Nanobody substitutions against an Aequorivita STAS/SEC14 protein

The target is a STAS/SEC14 domain-containing protein from Aequorivita, possibly a single domain of it: MEPNNIKLSFGTARIYGNIVEIIIDEGTVFHQGSLKELFNLFDTHFPDENFGYISNRLNDYSIDLSPALYQSFHKNLTAVAALCYSEISYKNAMFEKAFYKHKPFDAFKDYDQAIKWIKTYL

The binder starts as this nanobody, numbered sequentially along its chain: QVQLVESGGGLVQPGGRLRLSCAASGFTSSIWLMQWYRQSPGTERELVAAILIGVDLTDYGDSVKGRFTISRDNAKTTVYLEMNSLKPEDTATYYCSARSSRKVYWGRGTQVTVSS

Here is the predicted structure of the unmutated complex.
């Protein structure tokens, strides 16, 4: 199935198979409302199915969430891959990895490697 | 222009306390991470503490865990390092660092000296 671009208030989602890729718009502040919208997307497209998440870090954005919300996970989300376009972004993602105690999280510079890795958790 | 300005360093006796501040200004990019590093003459710069901006998750170097606390103000423009139970080994120049998705920025540093 070919991926469809779904416009969200904070960015674009691409869904293909059991993988959702999120590209947050440049200059966005991702907040609690954004997270609610994102979980609604997950419930719509993966109601009873495990899925993997690609955080596509093409754009520069910020996060404004409580620690609890940042570490919250959808019940069917199995793994998160951060797709990074610079060494700095990669190192930032590797720092974030320390806070993912209950779900696999890893950072990648190569899209195909991120997909391959995610698929091992589907 | 991007500026990171550290303050609050000084001379303190062993067992004492200090609070460092890092005021950030002039950023046009989103800041993901702010950190404190320290360096003594003849040594490599060492990570002391880090805070993931916007979500307030923190981490610390092993030598300071339980004694130092990193925090920020509500406007997210100033980051603090609360230093308790200071030891002579904590003597160093302390540097504030900020990371966006694209760039690393450094302050000029503030001196902390722990000595009787």
């Amino acid at each position: 199935m070919e991926p469809n671009n779904i416009k969200l208030s904070f960015g674009t989602a691409r869904i293909y198979g059991n993988i959702v890729e999120i590209i947050i718009d440049e200059g966005t502040v991702f907040h609690q409302g954004s997270l609610k919208e994102l979980f609604n997307l997950f419930d719509t497209h993966f109601p009873d199915e495990n899925f993997g998440y690609i955080s596509n870090r093409l754009n520069d954005y910020s996060i404004d969430l409580s620690p609890a919300l940042y570490q919250s996970f959808h019940k069917n989300l199995t793994a998160v891959a951060a797709l990074c376009y610079s060494e700095i972004s990669y190192k930032n993602a590797m720092f974030e990895k320390a806070f993912y105690k209950h779900k696999p999280f890893d950072a990648f510079k190569d899209y195909d490697q991120a997909i391959k890795w995610i698929k091992t958790y589907l | 222009q991007v500026q990171l300005v550290e303050s609050g360093g000084g001379l303190v006796q062993p067992g004492g306390r200090l609070r460092l501040s890092c005021a950030a200004s002039g950023f046009t990019s989103s800041i993901w991470l702010m950190q404190w590093y320290r360096q003594s003459p003849g040594t490599e710069r060492e990570l002391v503490a880090a805070i993931l901006i916007g979500v307030d998750l923190t981490d610390y170097g092993d030598s300071v865990k339980g004694r130092f606390t990193i925090s920020r103000d509500n406007a997210k423009t100033t980051v603090y390092l609360e230093m308790n139970s200071l030891k002579p080994e904590d003597t160093a120049t302390y540097y504030c660092s900020a990371r966006s998705s694209r760039k690393v920025y450094w302050g000029r540093g503030t001196q902390v000296t722990v000595s009787s």

All structures and binding effects described here come from computed models of the complex, not from measurements.

The first variant, G54K+L57Y+D59F, falls far behind the starting design, our reference, in the prediction. In the reference, these CDR2 positions all touch the target: G54 makes a backbone hydrogen bond to its L65, L57 rests against its helical P67, Y70, Q71 and F99, and D59 lies against its F95. The variant cannot be placed reliably. Larger side chains may crowd this surface, but no one substitution can be blamed.

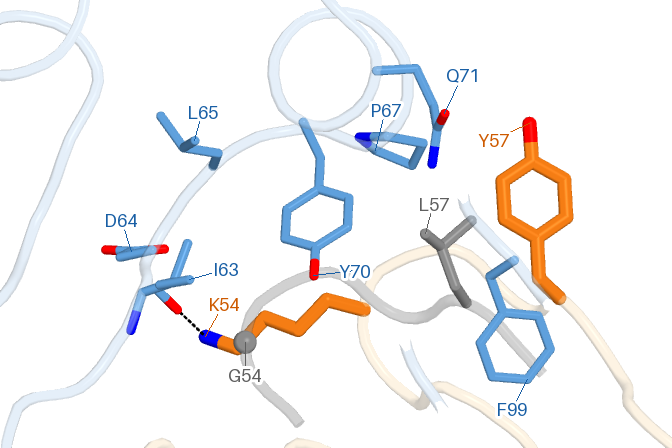
L57Y and G54K near target L65, P67, Y70 and F99, with old side chains in gray, new ones in orange and target residues in blue. Each close-up shows one of several predicted models, with close polar atoms joined by dashes; only those that persist from model to model count as bonds in the text.

With L52F+S100A+S101N, computed binding goes down sharply. In the reference, CDR2's L52 meets target Y70, while in CDR3 the S100 backbone hydrogen-bonds to target N92 and S101 to target D60. The model finds no dependable arrangement for the variant, so the damage could lie in either loop.

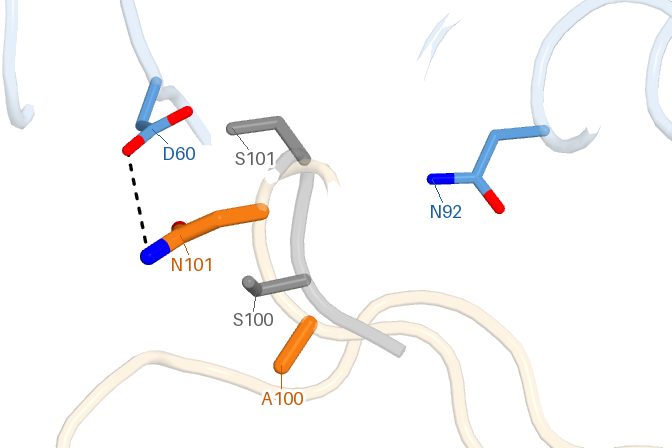
S101N and S100A beside target D60 and N92.

G54P+R99Y+S101T comes out far behind in the prediction, again without a trustworthy placement. The original R99 only grazes target K91 and N92, whereas G54 and S101 both form hydrogen bonds. Proline restricts the backbone and lacks an amide hydrogen, making it a plausible but unproven culprit.

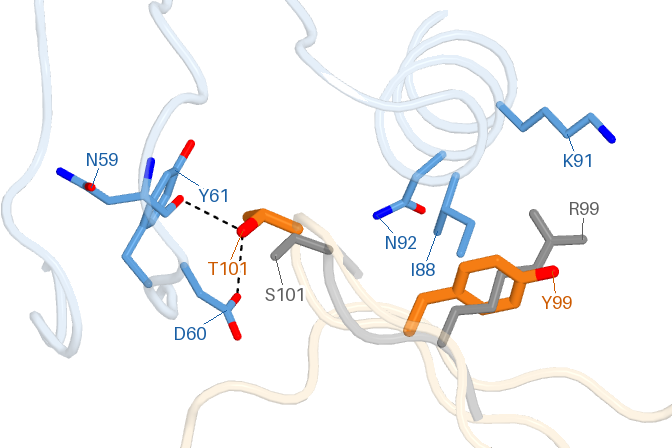
S101T and R99Y with target D60, Y61, K91 and N92.

L57N alone sends computed binding steeply down. Of leucine's target partners P67, Y70, Q71 and F99, asparagine keeps only F99. The binder shifts, picking up contacts elsewhere but losing the G54 bond to target L65 and the contact of V55 with target I63. A polar amide seems a poor replacement for leucine on this largely hydrophobic patch.

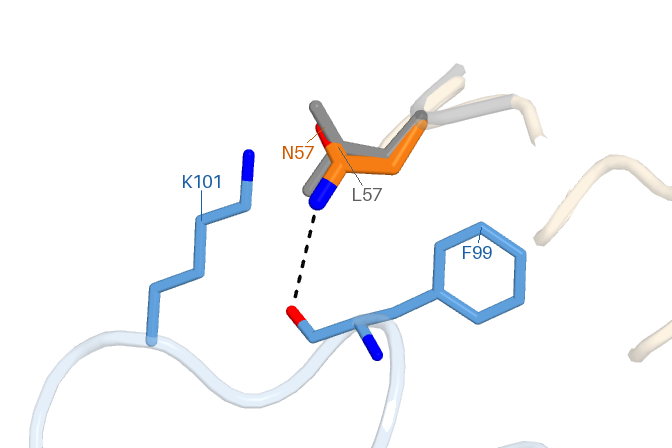
L57N near target F99 and K101, with the old binder laid onto the new pose.

For G54Y+R99L+S100Y, computed binding also drops a long way. Bulky rings replace small residues whose backbones bond to target L65 and N92, and arginine's charge disappears. With no reliable model of the new complex, these effects cannot be separated.

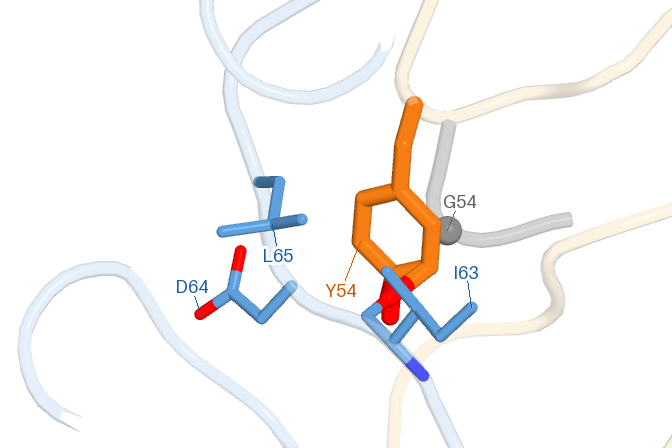
G54Y beside target I63, D64 and L65.

S101G puts the binder far behind in the prediction and leaves its placement uncertain. Serine hydrogen-bonds to D60 in a target loop. Glycine removes the side chain and makes the backbone more flexible, so CDR3 may need a side chain here to hold its place.

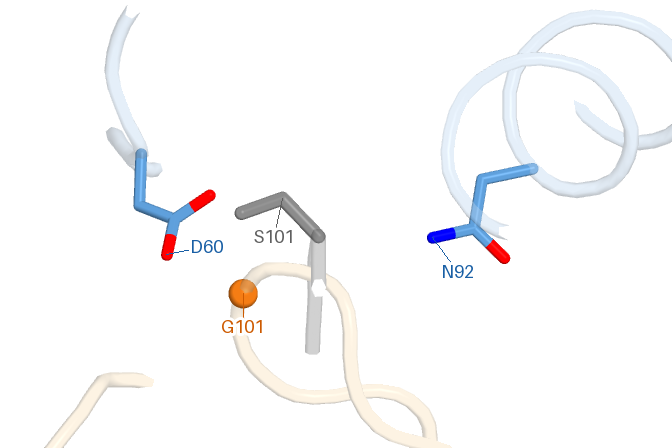
S101G with target D60 and N92.

V55S+S101G+R102Y brings another large fall in computed binding. In the reference, V55 lies against target I63 and Y70, and R102 forms a salt bridge with target E26. The variant has no convincing placement, but since S101G has that effect alone, we learn little about its companions.

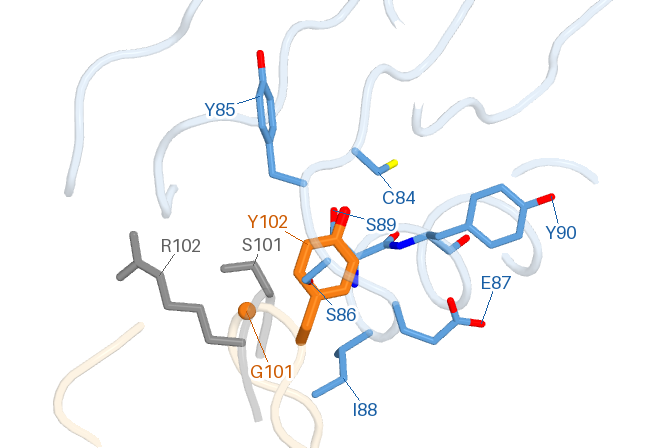
R102Y and S101G near target S86, I88 and S89, with the variant laid onto the earlier design's pose.

R102Y by itself leaves computed binding about level. The salt bridge to target E26 gives way to a hydrogen bond with the backbone of target L58 and packing against target D60. The new contacts may offset the lost one, and the charge pair appears dispensable here. The reference keeps arginine.

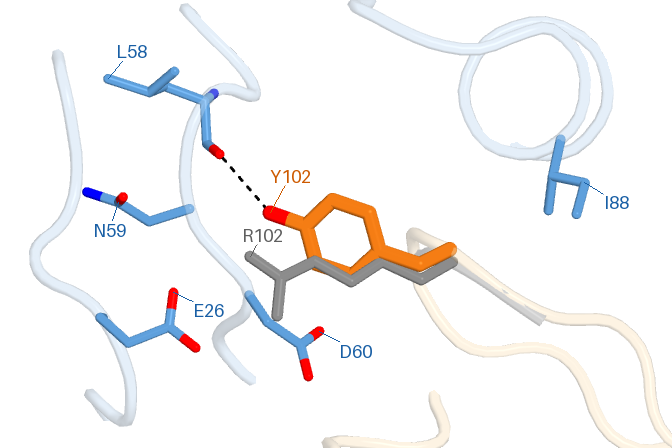
R102Y among target E26, L58, N59 and D60.

Under G54E, computed binding goes down heavily. The backbone bond to target L65 disappears, and glutamate merely brushes target I63. Elsewhere, binder R99 reaches target F95, but A50 leaves it and R102 loses its salt bridge. Glycine probably allows a close approach or backbone shape that a side chain hinders; nearby target D64 may also repel glutamate.

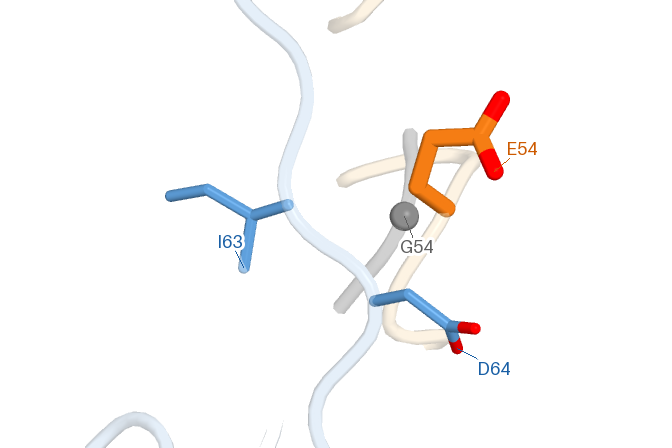
G54E next to target I63 and D64.

V55I comes out roughly even in the prediction. Isoleucine covers the same target residues as valine, I63 and Y70, so its extra carbon seems to fit without adding anything useful. Valine stays.

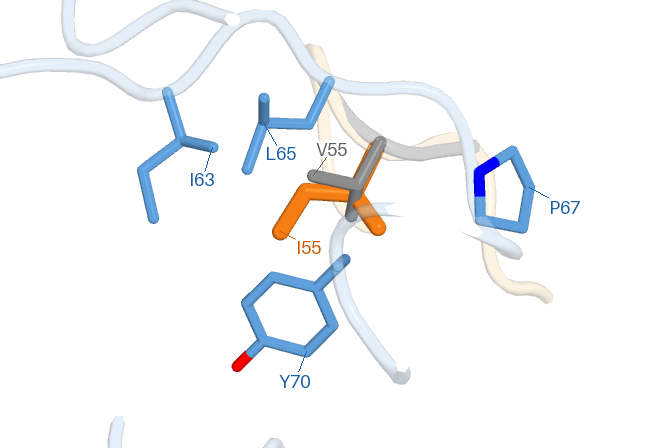
V55I with target I63, L65, P67 and Y70.

S30G+S101T+V104A comes out ahead in the prediction and becomes the reference. Threonine retains serine's hydrogen bond to target D60, packs against target R57 and Y61, and adds hydrogen bonds involving backbone atoms with target D60, Y61 and S89. Meanwhile G30, in CDR1, gives up serine's hold on target D60 to S62, A104 draws back from target I88, and R102 loses its bridge to target E26. The richer contacts suggest position 101 as the source of the gain, though this variant does not isolate it.

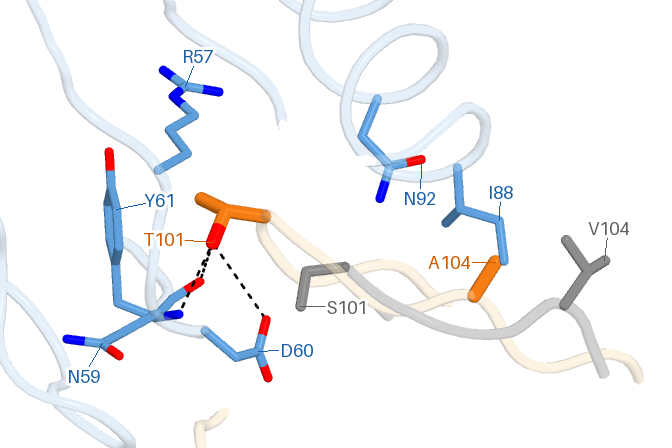
S101T and V104A with target R57, D60, Y61 and I88.

With G30N+L52W+K103Y, computed binding hardly moves, and none of the three is kept. N30 gains a hydrogen bond to target D60, and W52 lies on target F95 and F99 where leucine met Y70 and F99. Y103 preserves lysine's backbone bond to target N92 but loses its salt bridge to target D60, and T101 loses a hydrogen bond to that same aspartate. Gains and losses may cancel.

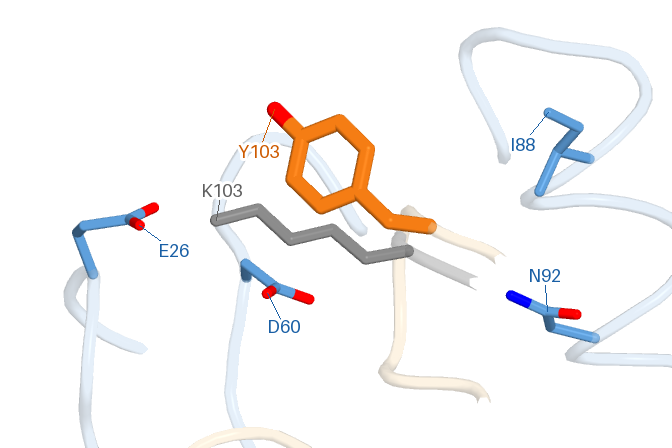
K103Y near target E26, D60, I88 and N92.

T101I takes computed binding up, giving a new reference. Isoleucine still packs against target R57 and Y61, and its backbone bonds to target D60, S89 and now N92. The gain comes despite losing threonine's hydroxyl, its hydrogen bonds to target Y61 and the salt bridge between binder K103 and target D60. Filling this space with a branched, nonpolar side chain apparently matters more than offering a hydroxyl.

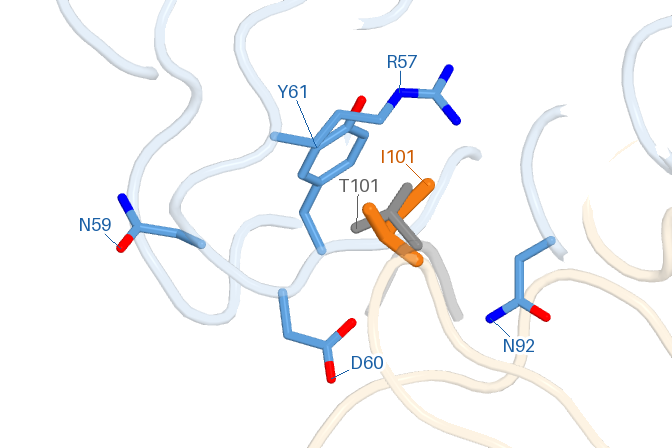
T101I among target R57, D60, Y61 and N92.

G30S+I101S+R102Y lands far behind in the prediction. S30 regains contacts with target D60 to S62, but S101 exchanges all of isoleucine's interactions for a backbone bond to target S86. Y102 only rests on target D60, where arginine engaged L58 to D60, and framework K76 loses a salt bridge to target D64. Since R102Y was neutral earlier, suspicion falls on I101S, without proof from this combination.

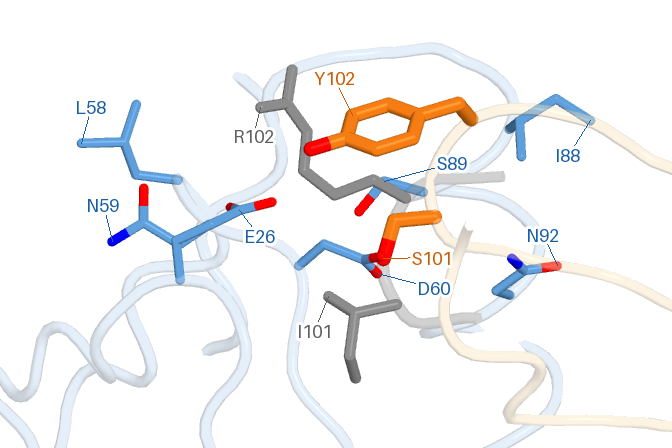
R102Y and I101S with target L58, N59, D60 and S89.

G30N+D56P+A104V raises computed binding, and all three pass into the reference. N30 packs against target D60, where glycine only skimmed Y61 and S62. P56 and V104, like their predecessors, make just glancing contact with target P67 and I88, respectively. Nearby, binder V55 trades target L65 for P67, I101 adds packing on target D60, and R102 recovers its bridge to target E26. Proline might steady CDR2, but the credit belongs to the set.

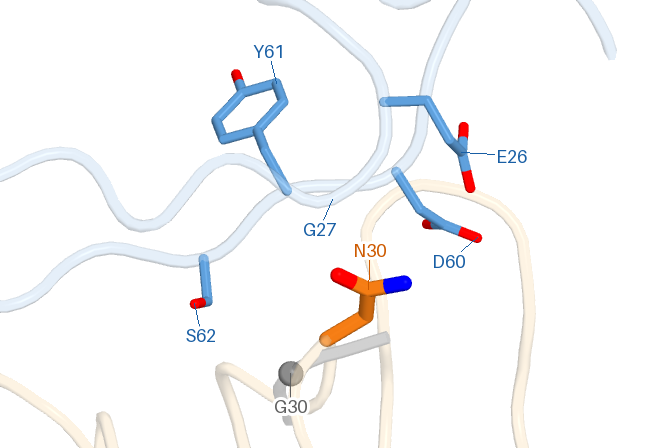
G30N near target D60, Y61 and S62.

L52I makes little difference to computed binding and is not retained. Both isomers sit against target Y70 and F99, although binder W32 loses touch with target N92. These aromatic rings seem to accept either hydrophobic shape.

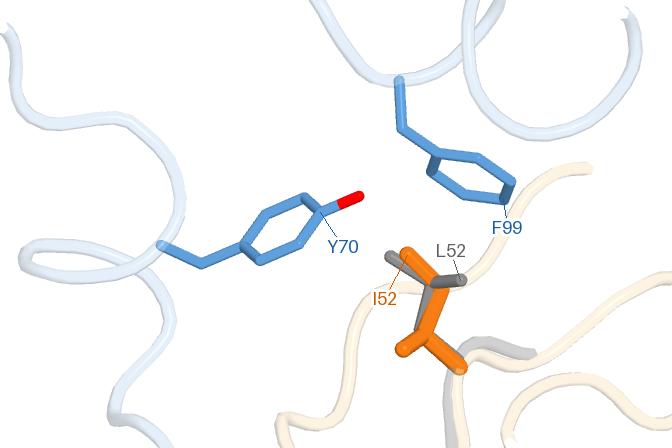
L52I against target Y70 and F99.

I101S on its own drives computed binding far down. Serine hydrogen-bonds to target D60, but isoleucine's packing on target R57, D60 and Y61 goes, as do its backbone bonds to target S89 and N92. Binder neighbors R99, S100 and R102 each lose a contact too. This supports the inference that a larger branched side chain here seats the surrounding CDR3.

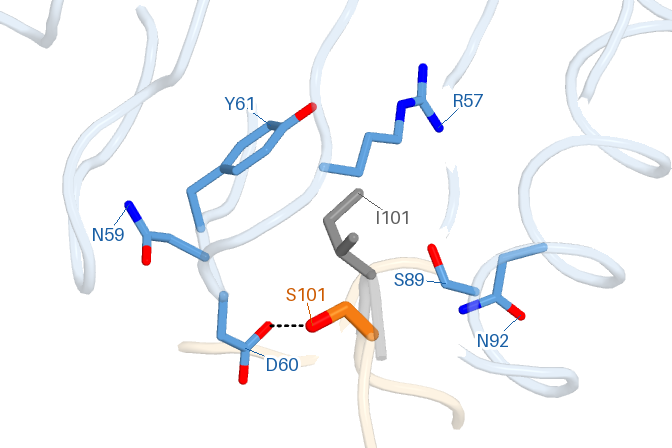
I101S with target R57, D60, Y61, S89 and N92.

G54Y comes out behind in the prediction, so glycine stays. Tyrosine rests on target D64, but the backbone bond to target L65 is lost, along with the salt bridge from binder K76 to D64. As with glutamate, adding a side chain seems to cost the close backbone pairing.

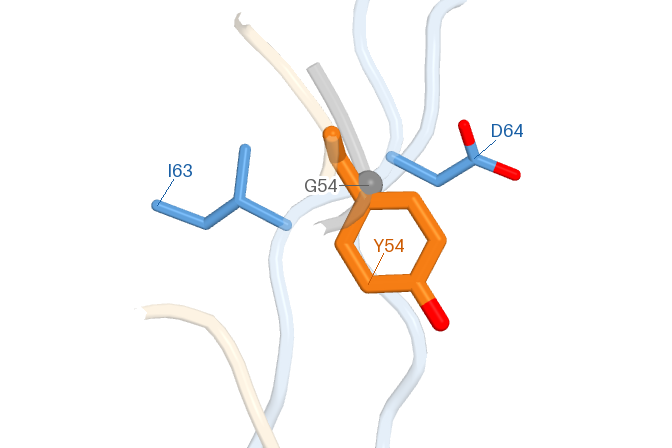
G54Y beside target I63 and D64.

The best design overall carries S30N+D56P+S101I, with valine restored at 104. It finishes far ahead of the start in the prediction, with a confidently modelled interface: QVQLVESGGGLVQPGGRLRLSCAASGFTSNIWLMQWYRQSPGTERELVAAILIGVPLTDYGDSVKGRFTISRDNAKTTVYLEMNSLKPEDTATYYCSARSIRKVYWGRGTQVTVSS

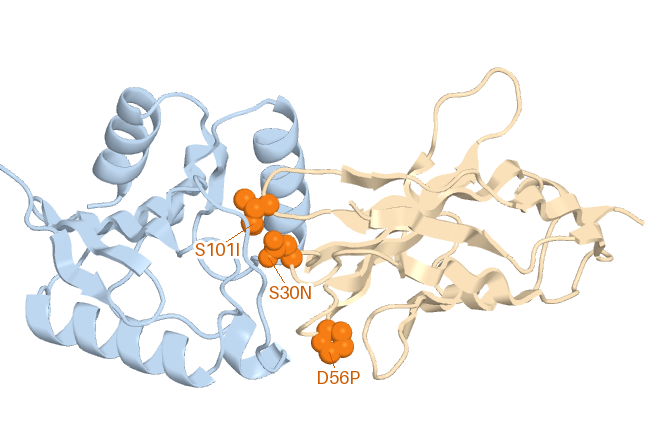
The whole final complex, with the target in pale blue, the binder in pale orange and side chains that differ from the start as orange spheres.

The predictions favor a binder that grips both the target's R57 to L65 loop and the helical surfaces beside it. In CDR3, they favor a branched hydrophobic residue at 101, with isoleucine the best of those tried, packing against target R57, D60 and Y61 while its backbone bonds to D60, S89 and N92. Binder residues 99 to 103 gather around target D60 and N92. Arginine at 102 pairs with target E26 and D60, although tyrosine does about as well in the starting design.

In CDR2, the predictions favor glycine at 54 for backbone pairing with target L65, and leucine at 57 against target P67, Y70, Q71 and F99. Positions 52 and 55 suit aliphatic side chains facing target Y70, with isoleucine tolerated at either. Binder W32 and L33 meet target N92, F95 and E96, and K76 pairs with target D64, but these positions are untested. N30 and P56 are supported only as part of a combination.

The substitutions to avoid, by these predictions, are those that put a side chain at 54, a small polar residue such as asparagine at 57, or serine or glycine in place of the branched residue at 101.